The target was the nucleotide pyrophosphatase from Candidatus Aminicenantes bacterium.

Target sequence: MMKQIYIVSGLPRSGTSMLMQILDAGGLPVASDAKRKPDRSNPKGYLEVESIIDKLKDNPDYVFNFEDKVLKVIAYGLQYLPPGNYKLIYVNRNIEEILDSMEEMMRAKDEERDDTKKAFIKLNNKTKADIKEREDMQVLFVNYNEILSSPKKHLEDIHCFLEERNLDLEKMIEVVDGKLYRQRRER

Starting minibinder: NAEELFRMNQELIKILSKDEDLIEEAKELKEKLEKFEPSSEDMEEFKQMQIGLLDDYIEEQKKK

Predicted complex (target, then binder):
């Protein structure tokens, strides 16, 4: 019997780390290798598996170590998930915010920004089309900006999608409220 | 480390945006990216996305 594997995915800088924090707070066991150091996107540093895409390329069955857990795999890595039993949450974000976040991370202006944007949109659209066609995946699309603007409404949708896990919705909401509080103070 | 990854991204985007067959340049850049050792998860994700864009480009050019 194949157990459920949970995936959080999206383009880099789309809010996948925030969603991992939300699910962790809600009580969903997180796949991690404990060696990852904290950073601004993952202050605890244990919500990811180091080099997961390379590990899946080398041995796709590695993913089955994470049954009943949530694993973060960005958009490009989804093609390396073997046939299985997945619930996938795909995070979208305003493309201009993604591009701004990339420039901030790199501490540099993207001189080719319009072409970068086209490339990112193309990859995102291809990925979303591909996962919709996979019969072994149940997919929920969410929007980072909508979660921040109406957290209770959109986290209820996530909670419903994951109803078998009986996650703590209030703790999930607290993660978003805490982020919104910090953002207001930093302005 | 971030400066090197940024320069490779700029080279990548120029390859993708030109109306030319640049398969060999794309393969050379992919090899550089594969050897790059990211210092953070953010850099790892950015590296893997660049590799993905190059793989898609190479596949598309072979069909032409």
């Amino acid at each position: 019997m194949m157990k459920q594997i949970y995936i959080v995915s999206g383009l880099p800088r789309s809010g996948t780390s925030m969603l991992m924090q939300i699910l962790d707070a809600g009580g969903l066991p997180v796949a991690s290798d404990a060696k990852r150091k904290p950073d601004r996107s993952n202050p605890k540093g244990y919500l990811e598996v180091e080099s997961i895409i390379d590990k899946l390329k080398d041995n796709p069955d590695y993913v089955f170590n994470f049954e009943d857990k949530v694993l973060k795999v960005i958009a490009y890595g989804l093609q390396y998930l073997p046939p299985g039993n997945y619930k996938l949450i795909y995070v979208n974000r305003n493309i201009e915010e993604i591009l701004d976040s990339m420039e901030e991370m790199m501490r540099a202006k993207d001189e080719e920004r319009d072409d970068t944007k086209k490339a990112f949109i193309k990859l995102n659209n291809k990925t979303k089309a591909d996962i919709k066609e996979r019969e072994d995946m149940q997919v929920l699309f969410v929007n980072y900006n909508e979660i921040l603007s109406s957290p209770k409404k959109h986290l209820e949708d996530i909670h419903c999608f994951l109803e078998e896990r009986n996650l703590d919705l209030e703790k999930m909401i607290e993660v978003v409220d805490g982020k919104l509080y910090r953002q207001r103070r930093e302005r | 480390n971030a400066e090197e990854l940024f320069r490779m991204n700029q080279e990548l985007i120029k390859i993708l945006s030109k109306d030319e067959d640049l398969i060999e340049e794309a393969k050379e850049l992919k090899e550089k990216l594969e050897k790059f050792e990211p210092s953070s998860e953010d850099m790892e994700e950015f590296k893997q996305m660049q590799i993905g864009l190059l793989d898609d480009y190479i596949e598309e050019q072979k069909k032409k």

Every structure and every gain, loss or tie described here was computed rather than measured.

The first mutant put lysine in place of the binder's Glu45, a helix 3 residue that lay against the target's Pro12 and Ile74 and formed a salt bridge with its Lys72. Predicted affinity fell sharply. The lysine paired with target Glu48 and still touched Ile74, but sat near Lys72, probably turning an attraction into a repulsion.

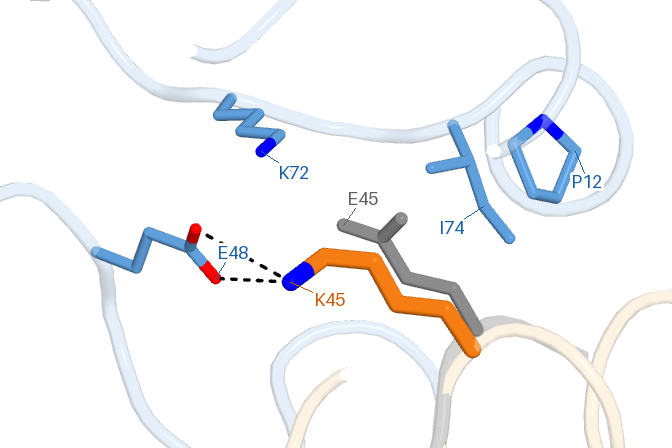
Lysine (orange) in place of binder Glu45 (gray), with target Pro12, Glu48, Lys72 and Ile74 in blue. Only one of the repeated predictions is pictured each time, with dashes for its possible hydrogen bonds; the text counts only contacts that most of the models share.

Next came methionine in place of Phe46 and serine in place of Gly52, both on helix 3. The phenylalanine had touched target Met102, Met105 and Met106, while the glycine grazed Tyr76. This mutant ranked far below the start. Methionine kept those partners and added target Pro12 and Arg13, and serine met Tyr76, although binder Met43 lost target Met105. These contacts did not readily explain the drop.

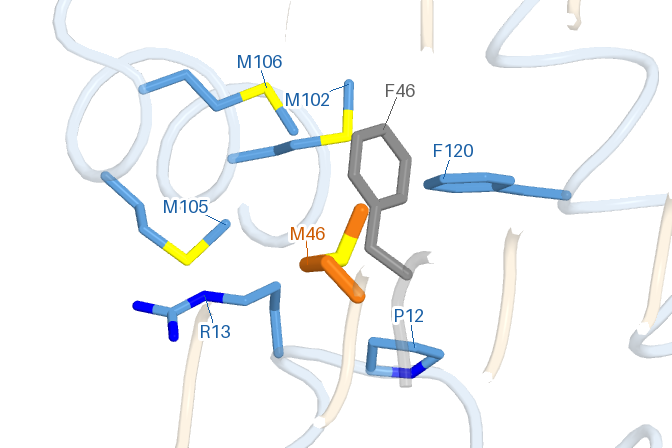
Methionine in place of Phe46, with target Pro12, Arg13, Met102, Met105 and Met106.

Alanine was tried in place of Met49, which reached from helix 3 to target Pro12, Phe120 and Leu123. The modelled interaction got weaker. Alanine retained Pro12 and Phe120 but probably filled too little of this hydrophobic patch.

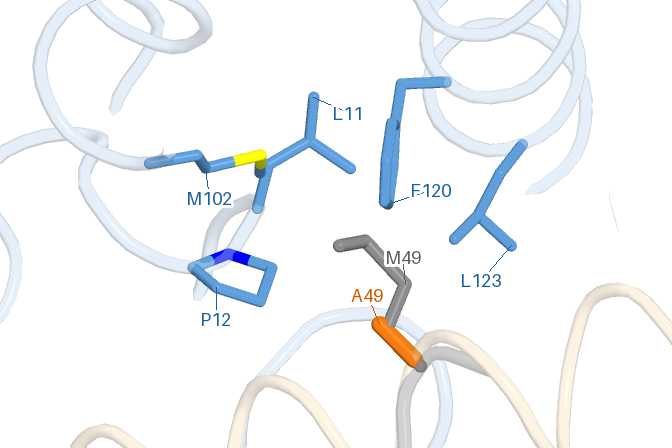
Alanine in place of Met49, with target Pro12, Phe120 and Leu123.

A helix 3 mutant combined aspartate in place of Glu41, phenylalanine in place of Met49 and glutamate in place of Leu53. On the target, Glu41 had paired with Arg36 and touched Glu48, Met49 had occupied the Pro12 patch, and Leu53 had covered Ala119, Phe120 and Leu123. The predicted effect was strongly negative. The binder could not be placed reliably, so crowding at 49 or a buried charge at 53 remained guesses.

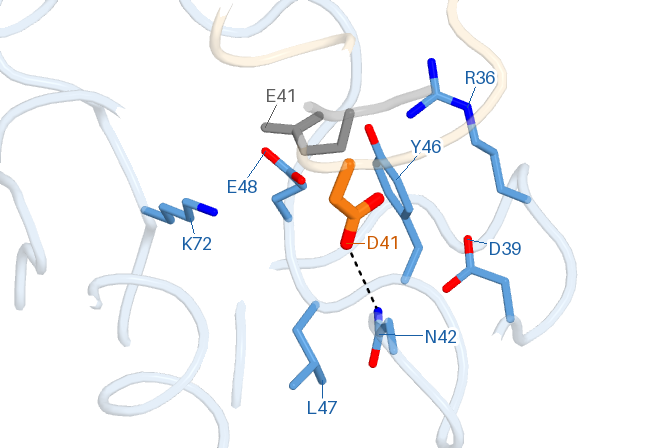
Aspartate in place of Glu41, with target Arg36, Glu48 and Lys72.

Asparagine in place of Glu41, the neighbour of target Arg36 and Glu48, was tested alone. It ranked higher than the start and became the working design. Asparagine gave up the Arg36 salt bridge but hydrogen-bonded to Glu48, suggesting that a neutral donor suited this acidic neighbour better than another acid.

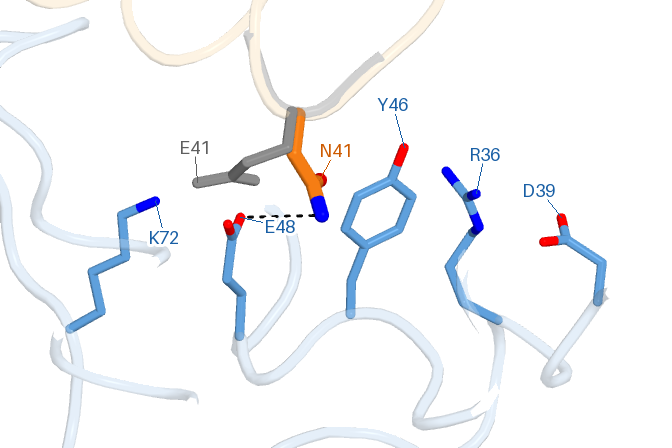
Asparagine in place of Glu41, with target Arg36 and Glu48.

Onto this went phenylalanine in place of Leu5 on helix 1, leucine in place of Glu45 and isoleucine in place of Glu60 on helix 3. Leu5 had touched target Met106, and the glutamates had paired with target Lys72 and Lys122, respectively. The modelled interaction got much weaker. Phenylalanine kept Met106, leucine touched only target Ile74, and isoleucine found no lasting partner. Losing both salt bridges was the likely cost.

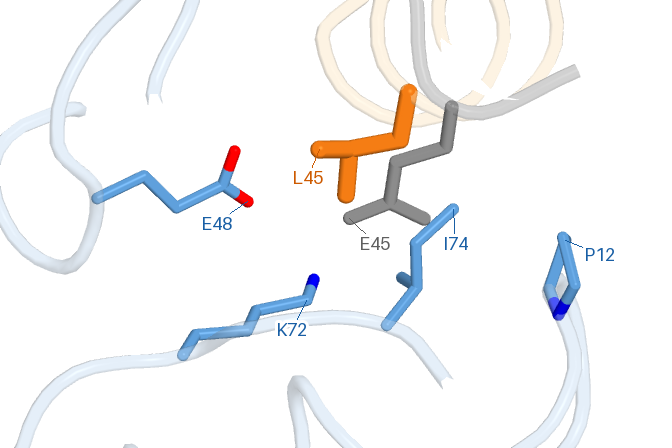
Leucine in place of Glu45, with target Pro12, Lys72 and Ile74.

Another mutant had serine in place of Leu16, which brushed target Ala119 from helix 1, and tyrosine in place of Leu53, which rested on target Ala119, Phe120 and Leu123. The pair was expected to reduce affinity greatly. Serine made no stable contact and tyrosine kept only Ala119, perhaps because its bulky, polar-tipped ring fitted the patch poorly.

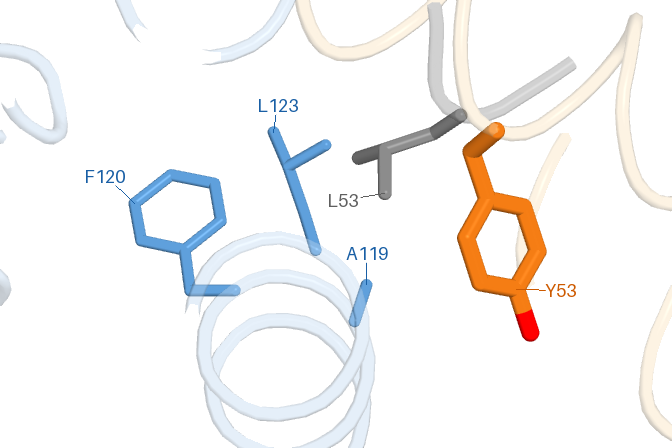
Tyrosine in place of Leu53, with target Ala119, Phe120 and Leu123.

Phenylalanine in place of Gln48 came with leucine in place of the adjacent Met49. The glutamine had touched target Ile53 and hydrogen-bonded to Asp54, while the methionine met Pro12, Phe120 and Leu123. Predicted affinity rose, and both changes joined the working design. Phenylalanine lay against target Ile53 and Tyr76, and leucine kept Pro12 and Phe120. The ring's nonpolar packing may have outweighed the lost hydrogen bond, with leucine supplying bulk that alanine had lacked, but neither change was tested alone.

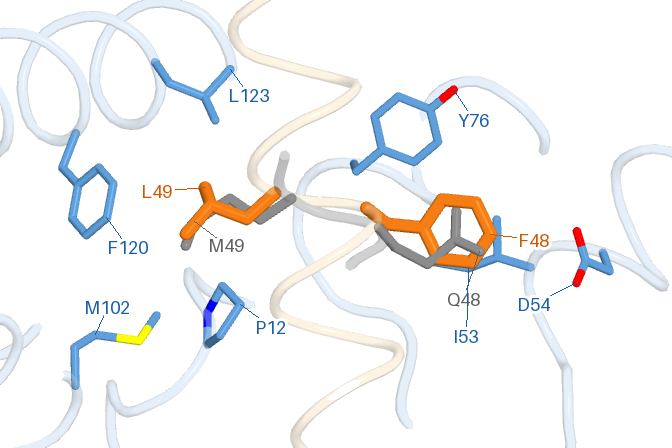
Phenylalanine in place of Gln48 and leucine in place of Met49, with target Pro12, Ile53, Tyr76 and Phe120.

Methionine then went in place of Asp56, a helix 3 residue salt-bridged to target Lys126. The ranking was essentially unchanged, and aspartate stayed. Methionine spread across target Lys122, Leu123 and Lys126, apparently trading a charge pair for packing of similar worth.

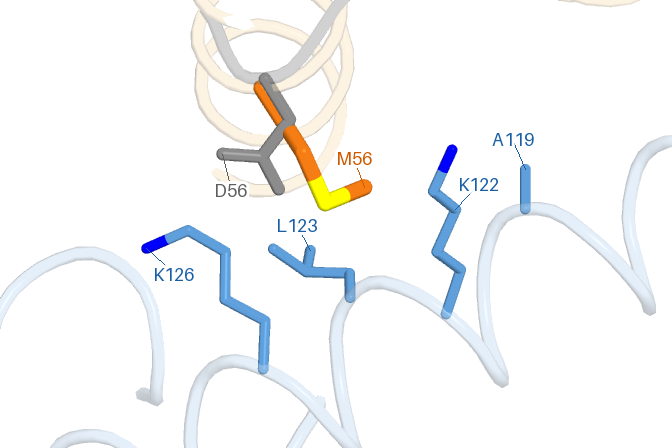
Methionine in place of Asp56, with target Lys122, Leu123 and Lys126.

The next mutant carried histidine in place of Asn9, glutamine in place of Phe46 and glutamate in place of Asp55. Asn9, on helix 1, had no regular partner; on helix 3, Phe46 met target Met102, Met105 and Met106, and Asp55 by now only grazed target Tyr76. The modelled interaction got stronger, and all three changes were carried forward. Histidine touched target Met102, Thr116 and Phe120 and hydrogen-bonded to Asp110 and Thr116, while binder Gln10 lost its hydrogen bonds to the target. The new glutamine kept the methionine contacts, and the longer glutamate hydrogen-bonded to Tyr76. Histidine's polar ring plausibly suited its mixed surroundings, though the credit could not be divided.

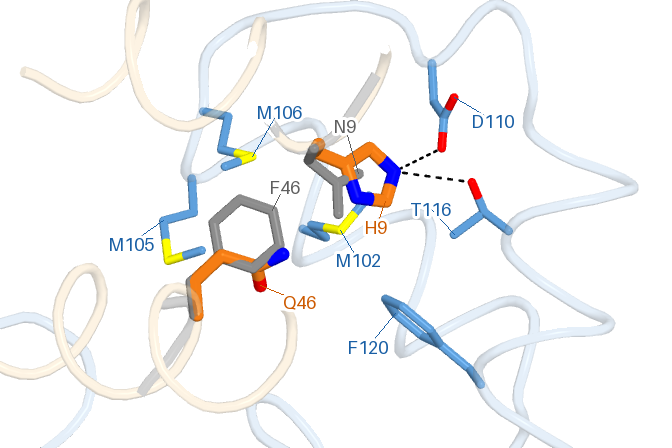
Histidine in place of Asn9 and glutamine in place of Phe46, with target Met102, Met105, Met106, Asp110 and Thr116.

Methionine in place of Asp56 returned, with asparagine in place of Asp21 in a loop and alanine in place of Lys35 on helix 2. Only Asp56 had engaged the target, at Lys126. The predicted effect was neutral, and nothing was kept. Methionine again met target Lys122, Leu123 and Lys126, while the others stayed off the interface.

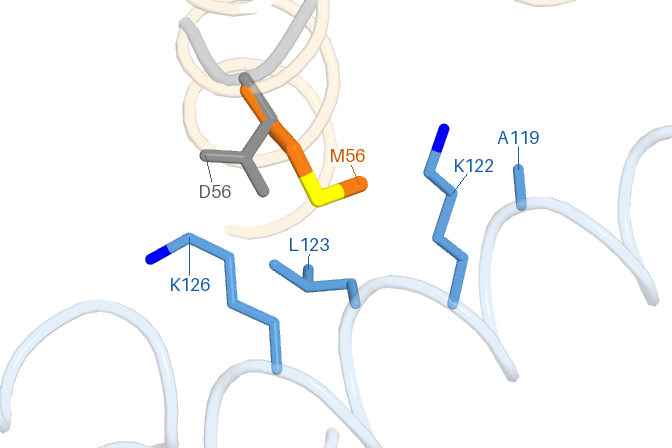
Methionine in place of Asp56, near target Ala119, Lys122, Leu123 and Lys126.

Methionine in place of Gln10 and tyrosine in place of Lys14, on helix 1, accompanied tyrosine in place of Glu44 on helix 3. Gln10 had skimmed the target's Asp110 to Glu112 loop, Lys14 had touched its Glu112, and Glu44 had sat near its like-charged Asp54. Predicted affinity held about level, leaving the working design as it was. Tyr44 hydrogen-bonded to target Asp54 and the nearby backbone, and Met10 touched Asp110 and Glu112, but binder positions 14 and 17 lost contact. Gains and losses may have cancelled.

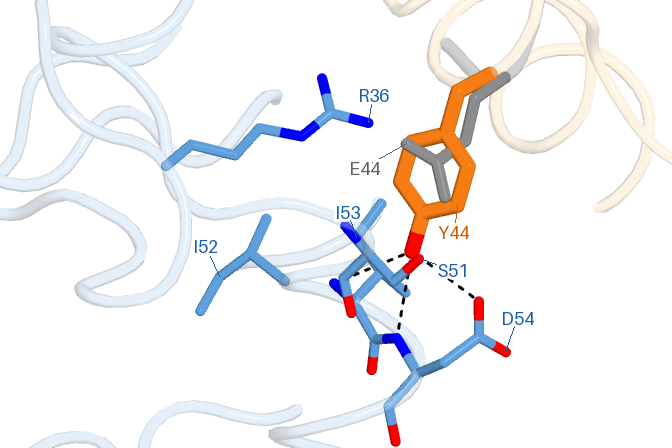
Tyrosine in place of Glu44, with target Ser51, Ile53 and Asp54.

Glycine was put in place of Glu31, a helix 2 residue with no consistent target contact. The mutant ranked about the same and was not adopted. Glycine found no partner either, as expected for a position outside the interface.

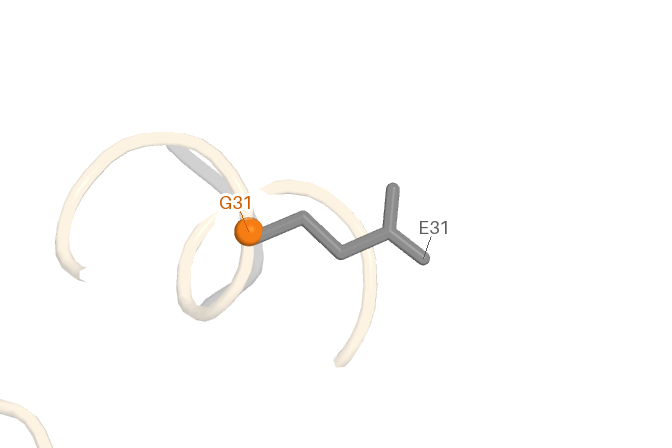
Glycine in place of Glu31, with no target residue near enough to draw.

Histidine in place of Gln10 was paired with isoleucine in place of Gly52. The old residues had only brushed the target, at its Asp110 loop and Tyr76 respectively. Predicted affinity fell. Histidine hydrogen-bonded to target Asp110 and isoleucine met Tyr76 and Leu123, so the contacts gave no clear reason. As with the earlier serine, position 52 may have had little room for a side chain.

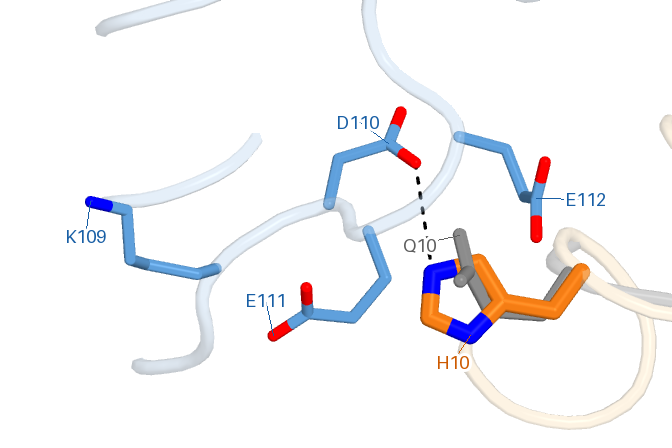
Histidine in place of Gln10, with target Lys109, Asp110, Glu111 and Glu112.

Lysine in place of Arg7, which had no stable target partner on helix 1, came with methionine in place of Asp56, the partner of target Lys126. The modelled interaction was about as strong as before, and neither change was retained. Lysine added no contact, and methionine repeated its apparently even trade.

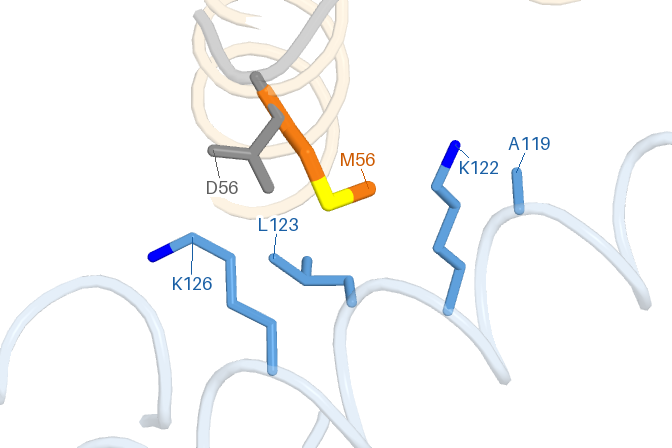
Methionine in place of Asp56, beside target Lys122, Leu123 and Lys126.

A further mutant had arginine in place of Ala2 and leucine in place of Phe6 on helix 1, plus phenylalanine in place of Leu53. On the target, Ala2 had touched Met106, Phe6 had spanned Met106 and Ala108 to Asp110, and Leu53 had covered Ala119, Phe120 and Leu123. It ranked lower than the working design. Arginine hydrogen-bonded to the target's Met105 backbone but approached its like-charged Arg107, and leucine lost Lys109 and Asp110. Phe53 kept the old partners, while binder His9 lost target Met102 and Phe120. Repulsion and disturbed packing could both have contributed.

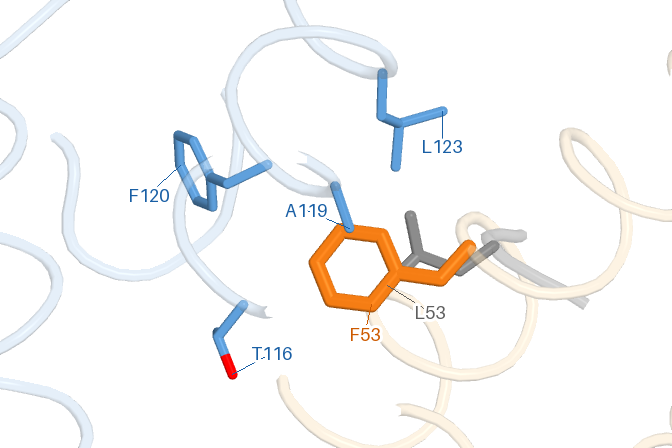
Phenylalanine in place of Leu53, with target Thr116, Ala119, Phe120 and Leu123.

The best design carried His9, Asn41, Gln46, Phe48, Leu49 and Glu55. It ranked far higher than the start, and its interface was predicted with confidence.

Final sequence: NAEELFRMHQELIKILSKDEDLIEEAKELKEKLEKFEPSSNDMEEQKFLQIGLLEDYIEEQKKK

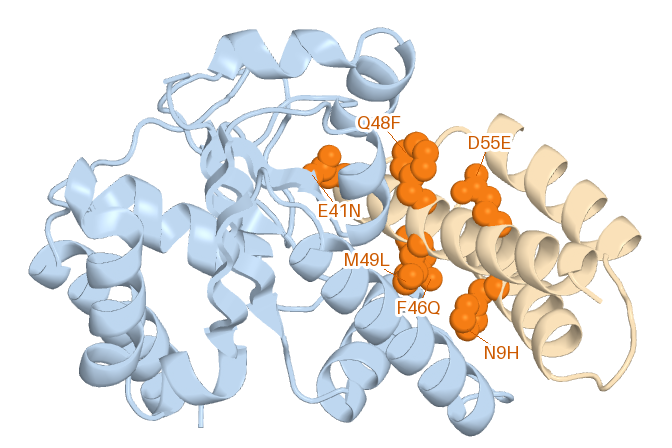
The final complex, with the target pale blue, the binder pale orange and the changed side chains as orange spheres.

Overall, the predictions favored an interface built on binder helices 1 and 3. Single changes supported a neutral hydrogen-bonding residue at 41 beside target Glu48, an acid at 45 facing target Lys72, and a hydrophobic side chain larger than alanine at 49. Combined changes pointed less directly to an aromatic ring at 48 against target Ile53 and Tyr76, histidine at 9 by target Asp110 and Thr116, and glutamate at 55, with glutamine accepted at 46. They were also consistent with keeping binder Phe6, Gly52, Leu53 and Glu60, while position 56 took either aspartate or methionine. The predictions argued against reversing the charge at 45, shrinking 49 to alanine and, more tentatively, adding a side chain at 52 or putting a charged or aromatic one at 53.